Engineer: The site on this glutathione transferase from Oppiidae mixes acidic and basic side chains with prolines and a stretch of loop. A binder has to fit that surface while compensating the polar groups it takes out of water. These are the sequences.

Target: MSSAPVPTLGYWECRGMGQPIRSLLAYAGVNYTDKRYKFSVSEIWESDKTDTLGLDFPKLPYYIDGDLKLSQSMSILRYLGRKYALVATDDRQRALQDMCEQQVIDMAQSFVKTIVFAADYKAKTSDYLSSTLKPQLDLLVKFLADKQWLIGGQLSYVDFIAYEVMDWLRRFTPETIGKYATIGQYLDRFEALPAINAYQNSVQYKPGPIMGHGDGWNL

Starting nanobody: QVQLQESGGGLVQPGGSLRLSCAASGFTITDYWMSWVRQAPGEGREWVSSIKGRNGITFYAKSVKGRFTIARDNVKNTLYLLMDSLKSDDTAVYYCAKSRGLFALRGASWGQGTQVTVSS

Backbone model:
């Protein structure tokens, strides 16, 4: 069939796990509707959640692409990765890609739980940096090694996730991230991608807030 | 030819304020990471603050966050550091730097510095 409406991404008015999807769509040059739900008027999402979108599992983010209606951020990223050739192509590299995805999600989850959602995050920061973040960064640097991207010479959807999470961490603790030259070079390389550079300098790019809600640290 | 010229330093009492300026020529400041770095007597250089490329995202060292503000005037191609609630520990020579990334300061272009002294 010849055409469908432009896709719609629905997410909160924040970065979170919606932002890797926005960055991937920008990289791929996809024309789409970026539907942003404000926490201050949450009834708009509650209305869409309950009836008009036809989502099998109504959650944010969602992605509507013609007849295909997806939720769950990792499912959406894997789908877009396949659609726009941002996935590993052999079984070994796909296994490494799957493992790397989950490792970066673990890094995101530890940050969000300890720092973003915890009202006492200031008391926990020193231990988080030394006992959780530094070991995670050491492992990520070792895994990246001399590769351009996490899975090798070709960009993968997991790089969009890793970029976003490292950018959150750089915003929170630039001194810690700054000690890792490899991470800084990786972030610069991602930002130097022409489509990403154009996107991050456009009005569609929102630098914050990182999360839409939380009792701890947030920009 | 890349040139960076800092100004606005001086002697100020604790709790006081200063605005540092860095006039840049030979490049467009919005194309690079622009940073303030300071050096106290007998110490190494300490990163203070950065502003990122065209999108203008700012970063601050823990020691200055909430007290200092990095800003720029893109028309004048000038970087600023607005310093409030100054403490004696802020006494240093302050340098403006142009670089290709956060903490990519090896090989960066530097100014001559401007002295800030916080003393009663």
């Amino acid at each position: 069939m010849s055409s469908a409406p432009v896709p719609t991404l629905g997410y909160w008015e924040c970065r979170g796990m919606g932002q890797p999807i926005r960055s991937l769509l920008a990289y791929a040059g996809v024309n789409y509707t970026d539907k942003r739900y404000k926490f201050s008027v949450s009834e708009i999402w509650e209305s869409d959640k309950t009836d008009t979108l036809g989502l099998d599992f109504p959650k944010l983010p969602y992605y509507i692409d013609g007849d295909l209606k997806l939720s769950q951020s990792m499912s959406i990223l894997r789908y877009l990765g396949r659609k726009y050739a941002l996935v590993a192509t052999d079984d070994r590299q796909r296994a490494l890609q799957d493992m790397c995805e989950q490792q970066v999600i673990d890094m995101a989850q530890s940050f969000v739980k300890t720092i973003v959602f915890a009202a006492d995050y200031k008391a926990k920061t020193s231990d988080y940096l030394s006992s959780t973040l530094k070991p995670q960064l050491d492992l990520l640097v070792k895994f990246l090694a001399d590769k351009q991207w996490l899975i090798g010479g070709q960009l993968s959807y997991v790089d969009f996730i890793a970029y976003e999470v490292m950018d959150w961490l750089r915003r929170f603790t630039p001194e810690t991230i700054g000690k890792y030259a490899t991470i800084g070079q990786y972030l610069d390389r991602f930002e130097a991608l022409p489509a990403i550079n154009a996107y991050q300098n456009s009005v569609q790019y929102k630098p914050g807030p990182i999360m839409g809600h939380g009792d701890g640290w947030n920009l | 030819q890349v040139q960076l010229q800092e100004s606005g330093g001086g002697l100020v009492q604790p709790g006081g304020s200063l605005r540092l300026s860095c006039a840049a020529s030979g490049f467009t400041i919005t194309d690079y990471w622009m940073s303030w770095v300071r050096q106290a007597p007998g110490e190494g250089r300490e990163w203070v603050s950065s502003i990122k490329g065209r999108n203008g995202i700012t970063f601050y060292a823990k020691s200055v966050k909430g007290r200092f503000t990095i800003a720029r005037d893109n028309v004048k191609n000038t970087l600023y550091l607005l310093m409030d609630s100054l403490k004696s520990d802020d006494t240093a020579v302050y340098y403006c730097a142009k670089s290709r990334g956060l903490f990519a300061l090896r090989g960066a272009s530097w100014g001559q510095g401007t002295q800030v002294t916080v003393s009663s």

How should I read the comparisons?

Analyst: Every structure and outcome reflects a computed picture of the interface, with nothing measured at the bench. Each variant is compared with the running best, and numbering is sequential along each chain, without an antibody scheme.

Engineer: What happens with I57Y and F59Q together, in the binder's CDR2?

Analyst: The variant ranks far worse. I57 lies against target R171, Y205 and P207, and F59 against target R170 and R171. The altered binder has no reliable placement. Disrupted nonpolar packing is a plausible cause, but neither change can be blamed alone.

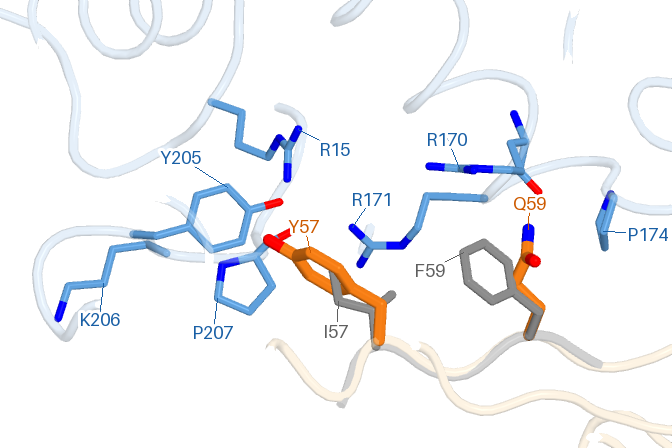
I57Y and F59Q are laid onto the earlier pose near target R170, R171, Y205 and P207, with old side chains gray, new ones orange and target residues blue. Dashes in these pictures mark polar contacts in a single prediction; some don't hold up in repeat predictions, and the text doesn't count them.

Engineer: And R54T, in the same loop?

Analyst: It is expected to reduce affinity sharply. R54 rests on target N201, whereas the threonine variant cannot be positioned with confidence. Threonine may be too small to preserve that packing.

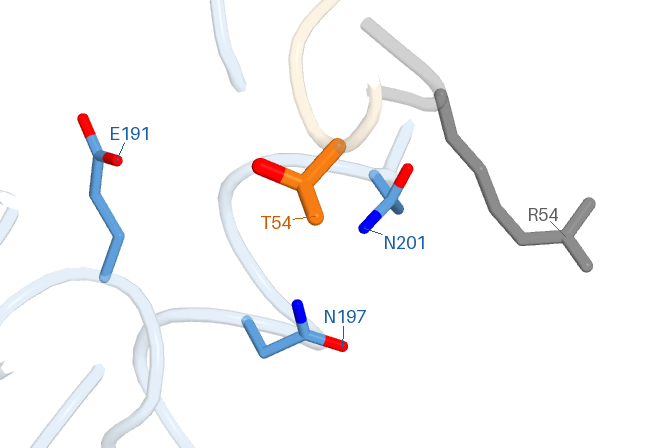
R54T is shown with target E191, N197 and N201.

Engineer: What about L102I in CDR3?

Analyst: That ranks worse. Leucine sits against target R170, while isoleucine only grazes R170 and P174. Moving the branch closer to the backbone probably spoils the fit, even at equal size.

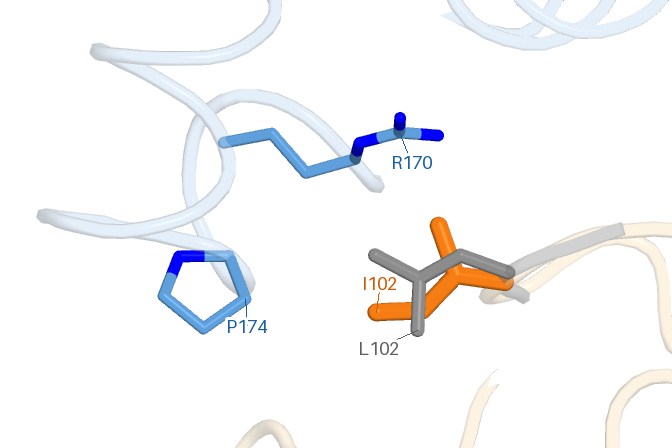
L102I appears beside target R170 and P174.

Engineer: How does N55Q in CDR2 fare?

Analyst: It ranks better and becomes the running best. N55 uses its backbone to hydrogen-bond to target N201. Q55 instead bonds to the backbone of target S202 and lies against Y205 and P207, suggesting that the extra methylene brings this loop within reach. Binder F59 and L102 also gain contact with target P174.

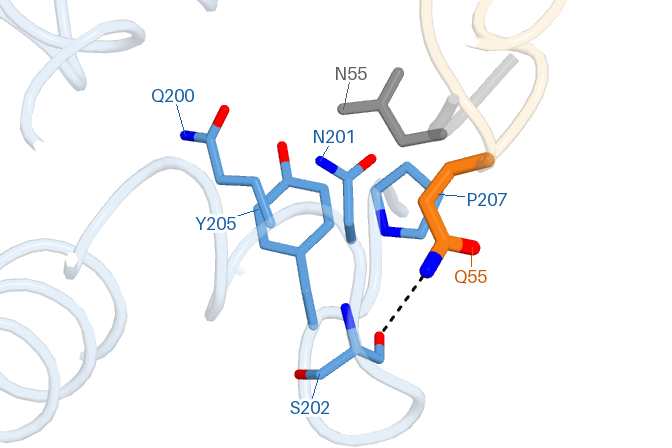
N55Q is shown with target N201, S202, Y205 and P207.

Engineer: With Q55 in place, what does A104S do in CDR3?

Analyst: The ranking is about the same, so A104 stays. Alanine has no consistent target contact. Serine adds a hydrogen bond to target D188, which may only repay the cost of taking both groups out of water.

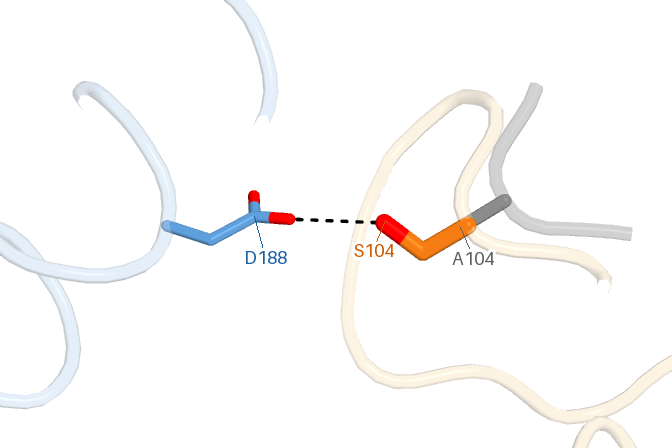
A104S is drawn with target D188.

Engineer: Suppose W33Y in CDR1 comes with R54I in CDR2.

Analyst: The pair is expected to enhance affinity, and both are carried forward. W33 leans on target R170, while Y33 hydrogen-bonds to target R170 and E191, as suits a hydroxyl that can both accept and donate. I54 keeps the packing against target N201 and bonds to it through its own backbone. Binder L102 loses contact with target P174, and binder F103 with target E175. This comparison alone cannot divide the credit.

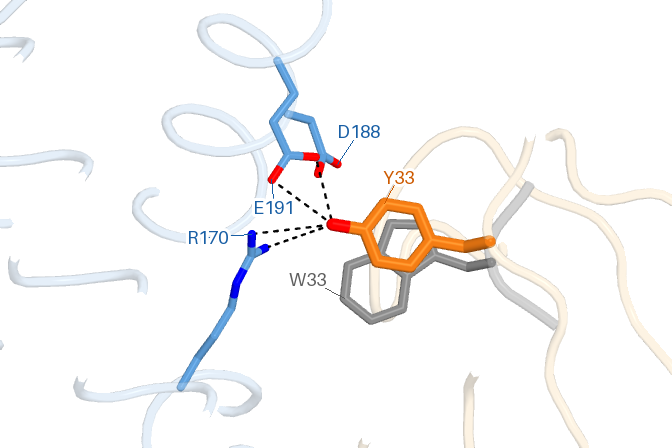
W33Y is shown with target R170, D188 and E191.

Engineer: What comes of R100H in CDR3?

Analyst: It ranks worse. Both side chains merely brush target D188, so the contacts do not explain the drop.

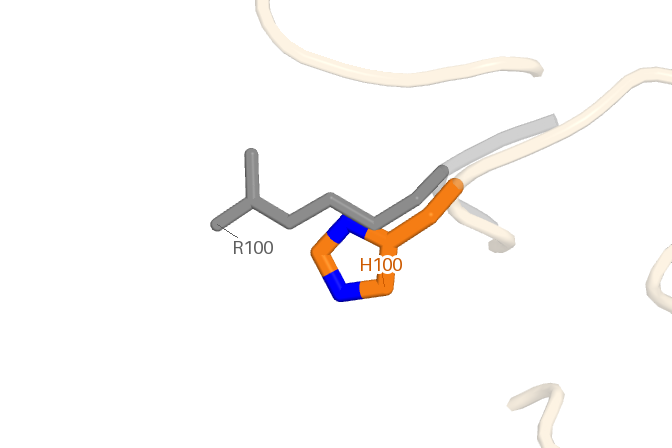
R100H is shown with no target residue close enough to draw.

Engineer: And F103Y, further along CDR3?

Analyst: Predicted affinity is essentially unchanged, and F103 stays. Phenylalanine covers target P174 and G178. Tyrosine also reaches target R170 and I177 and hydrogen-bonds to the backbone of P174, while binder framework residue W47 loses contact with target E175. A wider footprint need not mean a better design.

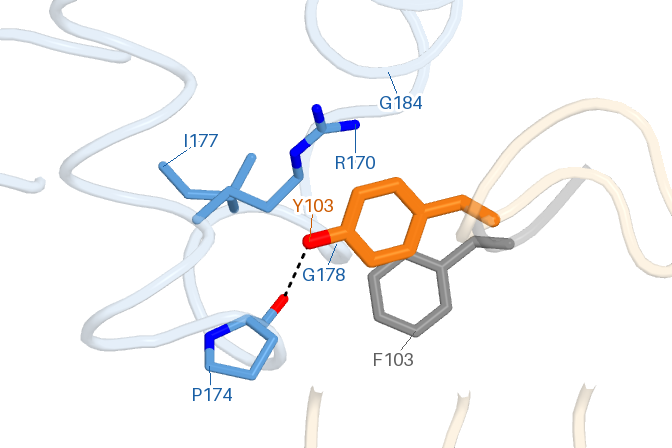
F103Y appears among target R170, P174, I177 and G178.

Engineer: Back in CDR2, what does Q55H give?

Analyst: It ranks better, and H55 joins the running best. In the current pose, Q55 hydrogen-bonds to the backbone of target S202 and Y205 and touches P207. Histidine keeps all of that and adds packing against Y205. Its ring plausibly offers similar polar chemistry on a flatter, less flexible surface.

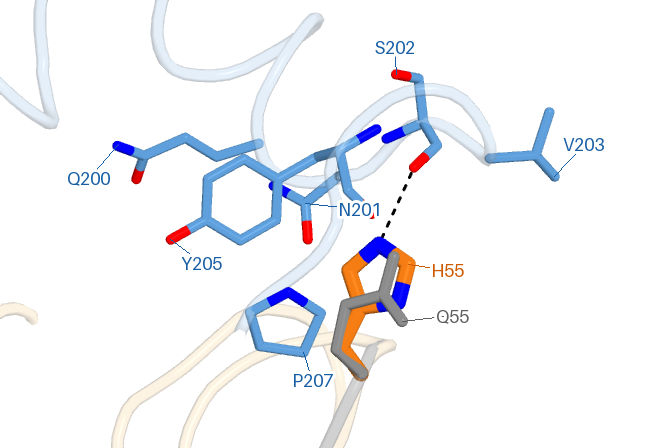
Q55H is shown with target S202, Y205 and P207.

Engineer: How about G53H with F59E, both in CDR2?

Analyst: Together they rank far worse. G53 only skims target N201, and F59 rests against target R170 and R171. No dependable pose emerges for the variant. Histidine may crowd the loop, or glutamate may be a poor substitute for the ring despite the nearby arginines, but the effects cannot be separated.

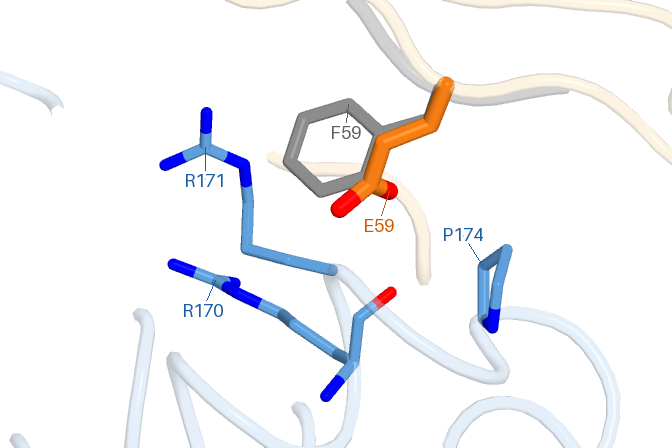
F59E is laid onto the earlier pose beside target R170, R171 and P174.

Engineer: What does G53R do alone?

Analyst: A large reduction in affinity is expected. In place of glycine's faint contact with target N201, arginine hydrogen-bonds to target Q200, but binder I54 loses its backbone bond to N201. The loop may depend on glycine's small size or backbone freedom.

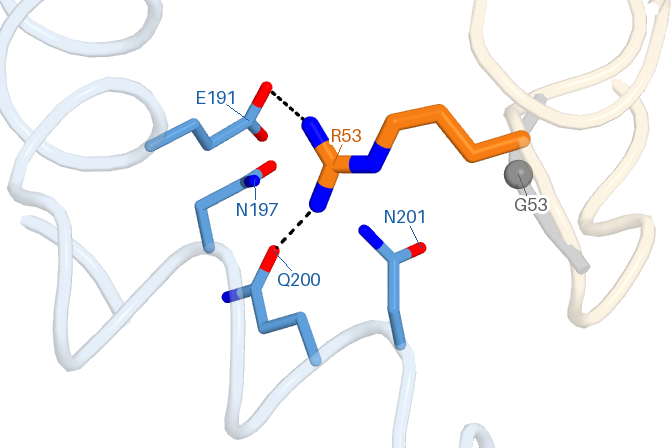
G53R is drawn with target E191, N197, Q200 and N201.

Engineer: And F103W in CDR3?

Analyst: It ranks worse. Tryptophan covers target P174 and G178 just as phenylalanine does. Binder K52 gains a hydrogen bond to target Q200, but the framework's W47 and K62 both lose their contacts with target E175. The larger ring may shift how the binder sits.

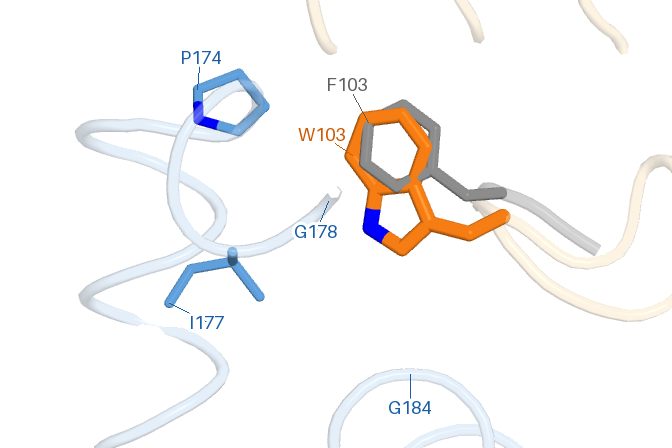
F103W appears with target P174, I177, G178 and G184.

Engineer: What is the effect of K52Q in CDR2?

Analyst: The variant ranks far worse. K52 forms a salt bridge with target E191, although it also lies near the positive target R170. Glutamine makes no lasting contact, so the salt bridge appears to be worth more than relief from that repulsion.

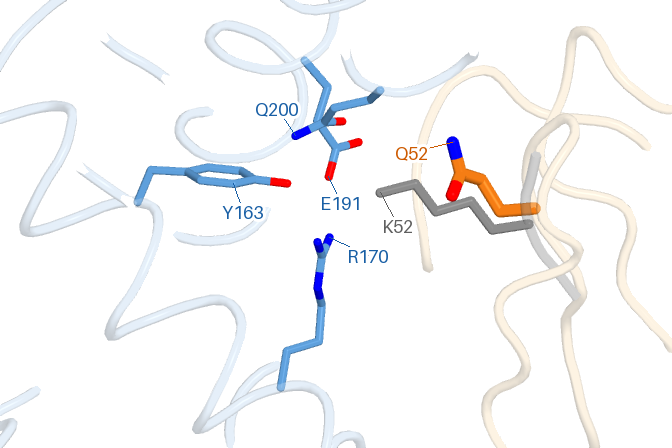
K52Q is shown with target Y163, R170, E191 and Q200.

Engineer: How does H55V compare?

Analyst: It is expected to reduce affinity greatly. Valine still lies against target Y205 and P207, but its side chain cannot hydrogen-bond to the backbone of S202 and Y205. Packing alone seems insufficient here, even with new contacts from binder K52 and I57.

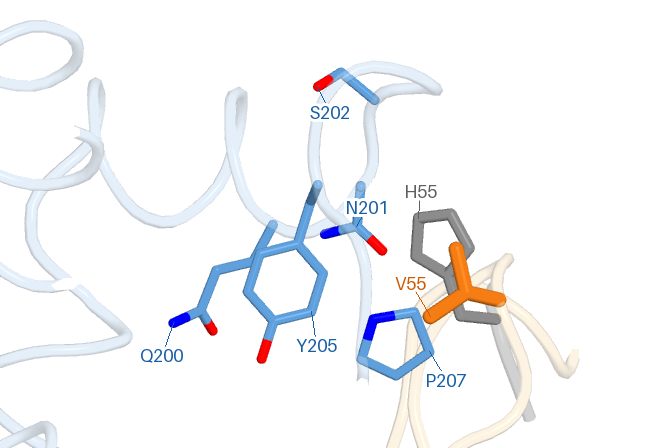
H55V is drawn beside target S202, Y205 and P207.

Engineer: And H55G?

Analyst: That also ranks far worse. Glycine gives up both the hydrogen bonds and the packing at the target loop. Binder I54 also loses its backbone bond to target N201, and binder W47 its contact with target E175. Gains by binder Y33, K52 and I57 evidently do not compensate.

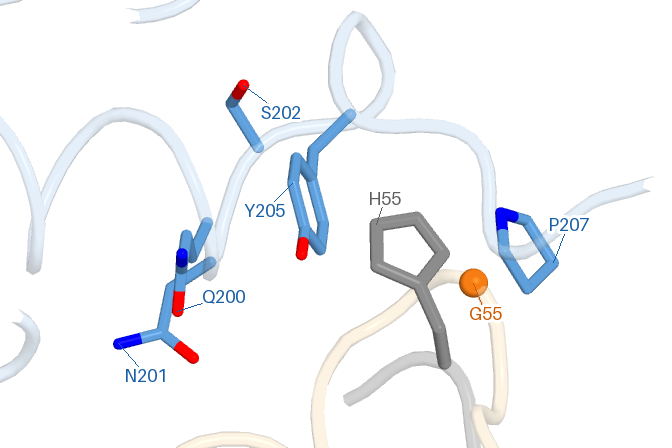
H55G is shown with target N201, S202, Y205 and P207.

Engineer: What does F103Y do now that the running best carries H55?

Analyst: Again it ranks about level, and F103 is retained. Tyrosine keeps target P174 and G178, adds R170, I177 and G184, and bonds to the backbone of P174. The hydroxyl seems tolerated, with no clear net benefit in either setting.

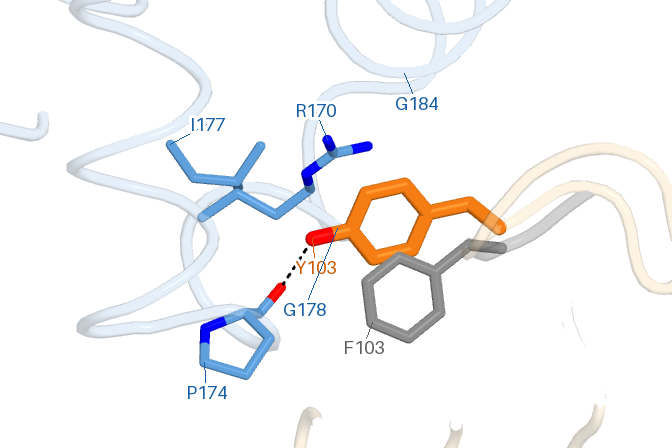
F103Y appears with target R170, P174, I177, G178 and G184.

Engineer: What about I54R, restoring the starting residue in CDR2?

Analyst: The ranking hardly moves, so I54 stays. Either residue rests against target N201 and bonds to it through the binder backbone. This suggests that W33Y supplies the gain in the earlier pair, though position 55 differs between the two comparisons.

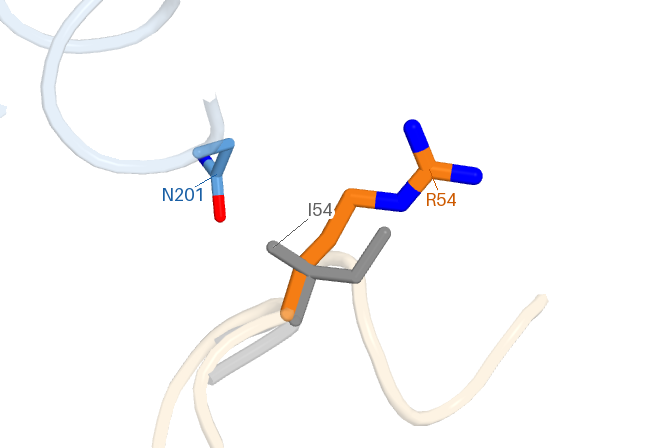
I54R is shown beside target N201.

Engineer: And K52M?

Analyst: It ranks far worse. Methionine approximates lysine's length but lacks the charge for the salt bridge with target E191, and the variant has no trustworthy pose. Together with K52Q, this points to a need for the positive charge.

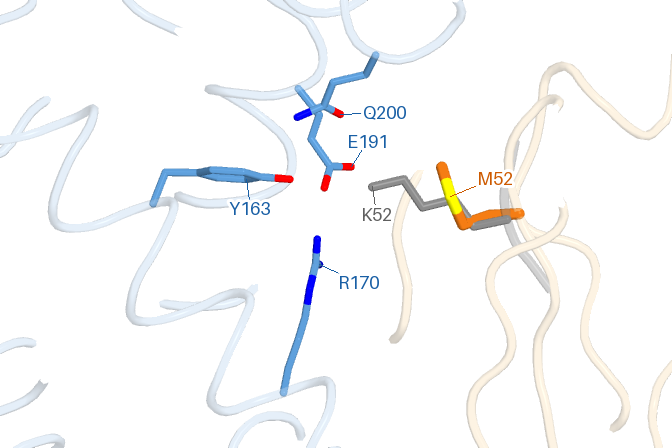
K52M is laid onto the earlier pose near target Y163, R170, E191 and Q200.

Engineer: Which design is best overall?

Analyst: The one carrying W33Y, R54I and N55H, the last reached by way of glutamine. It ranks far better than the start, and its interface is predicted with confidence.

Final nanobody: QVQLQESGGGLVQPGGSLRLSCAASGFTITDYYMSWVRQAPGEGREWVSSIKGIHGITFYAKSVKGRFTIARDNVKNTLYLLMDSLKSDDTAVYYCAKSRGLFALRGASWGQGTQVTVSS

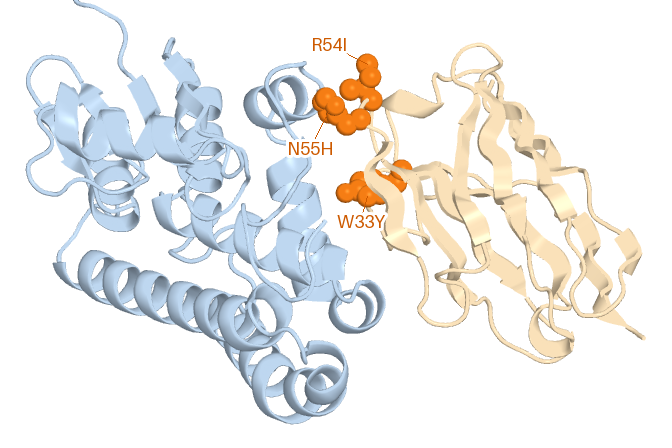
The whole final complex shows the target in pale blue and the binder in pale orange, with side chains that differ from the start as orange spheres.

Engineer: So what does this target want from a binder?

Analyst: The predictions favor an interface led by CDR2, with help from CDR1. Binder K52 supplies a positive charge for target E191, and binder Y33 a hydroxyl linking target R170 and E191. Position 55 does best with a side chain that both hydrogen-bonds to the target loop's backbone and lies against Y205 and P207, with histidine ahead of glutamine.

Around these, the favored design keeps nonpolar I57, F59 and L102 against the target patch formed by R170, R171 and P207, and framework W47 and K62 at target E175. Binder position 103 takes phenylalanine or tyrosine over target P174 and G178, and position 54 takes isoleucine or arginine at target N201.

The predictions argue against neutralizing binder K52, enlarging G53 or stripping the polar groups from position 55. They also disfavor threonine at 54, histidine at 100, isoleucine at 102 and tryptophan at 103. Polar replacements for F59 look risky, though they appear only alongside other changes. An added hydrogen bond is not enough by itself, so judge each one together with what the rest of the interface keeps or loses.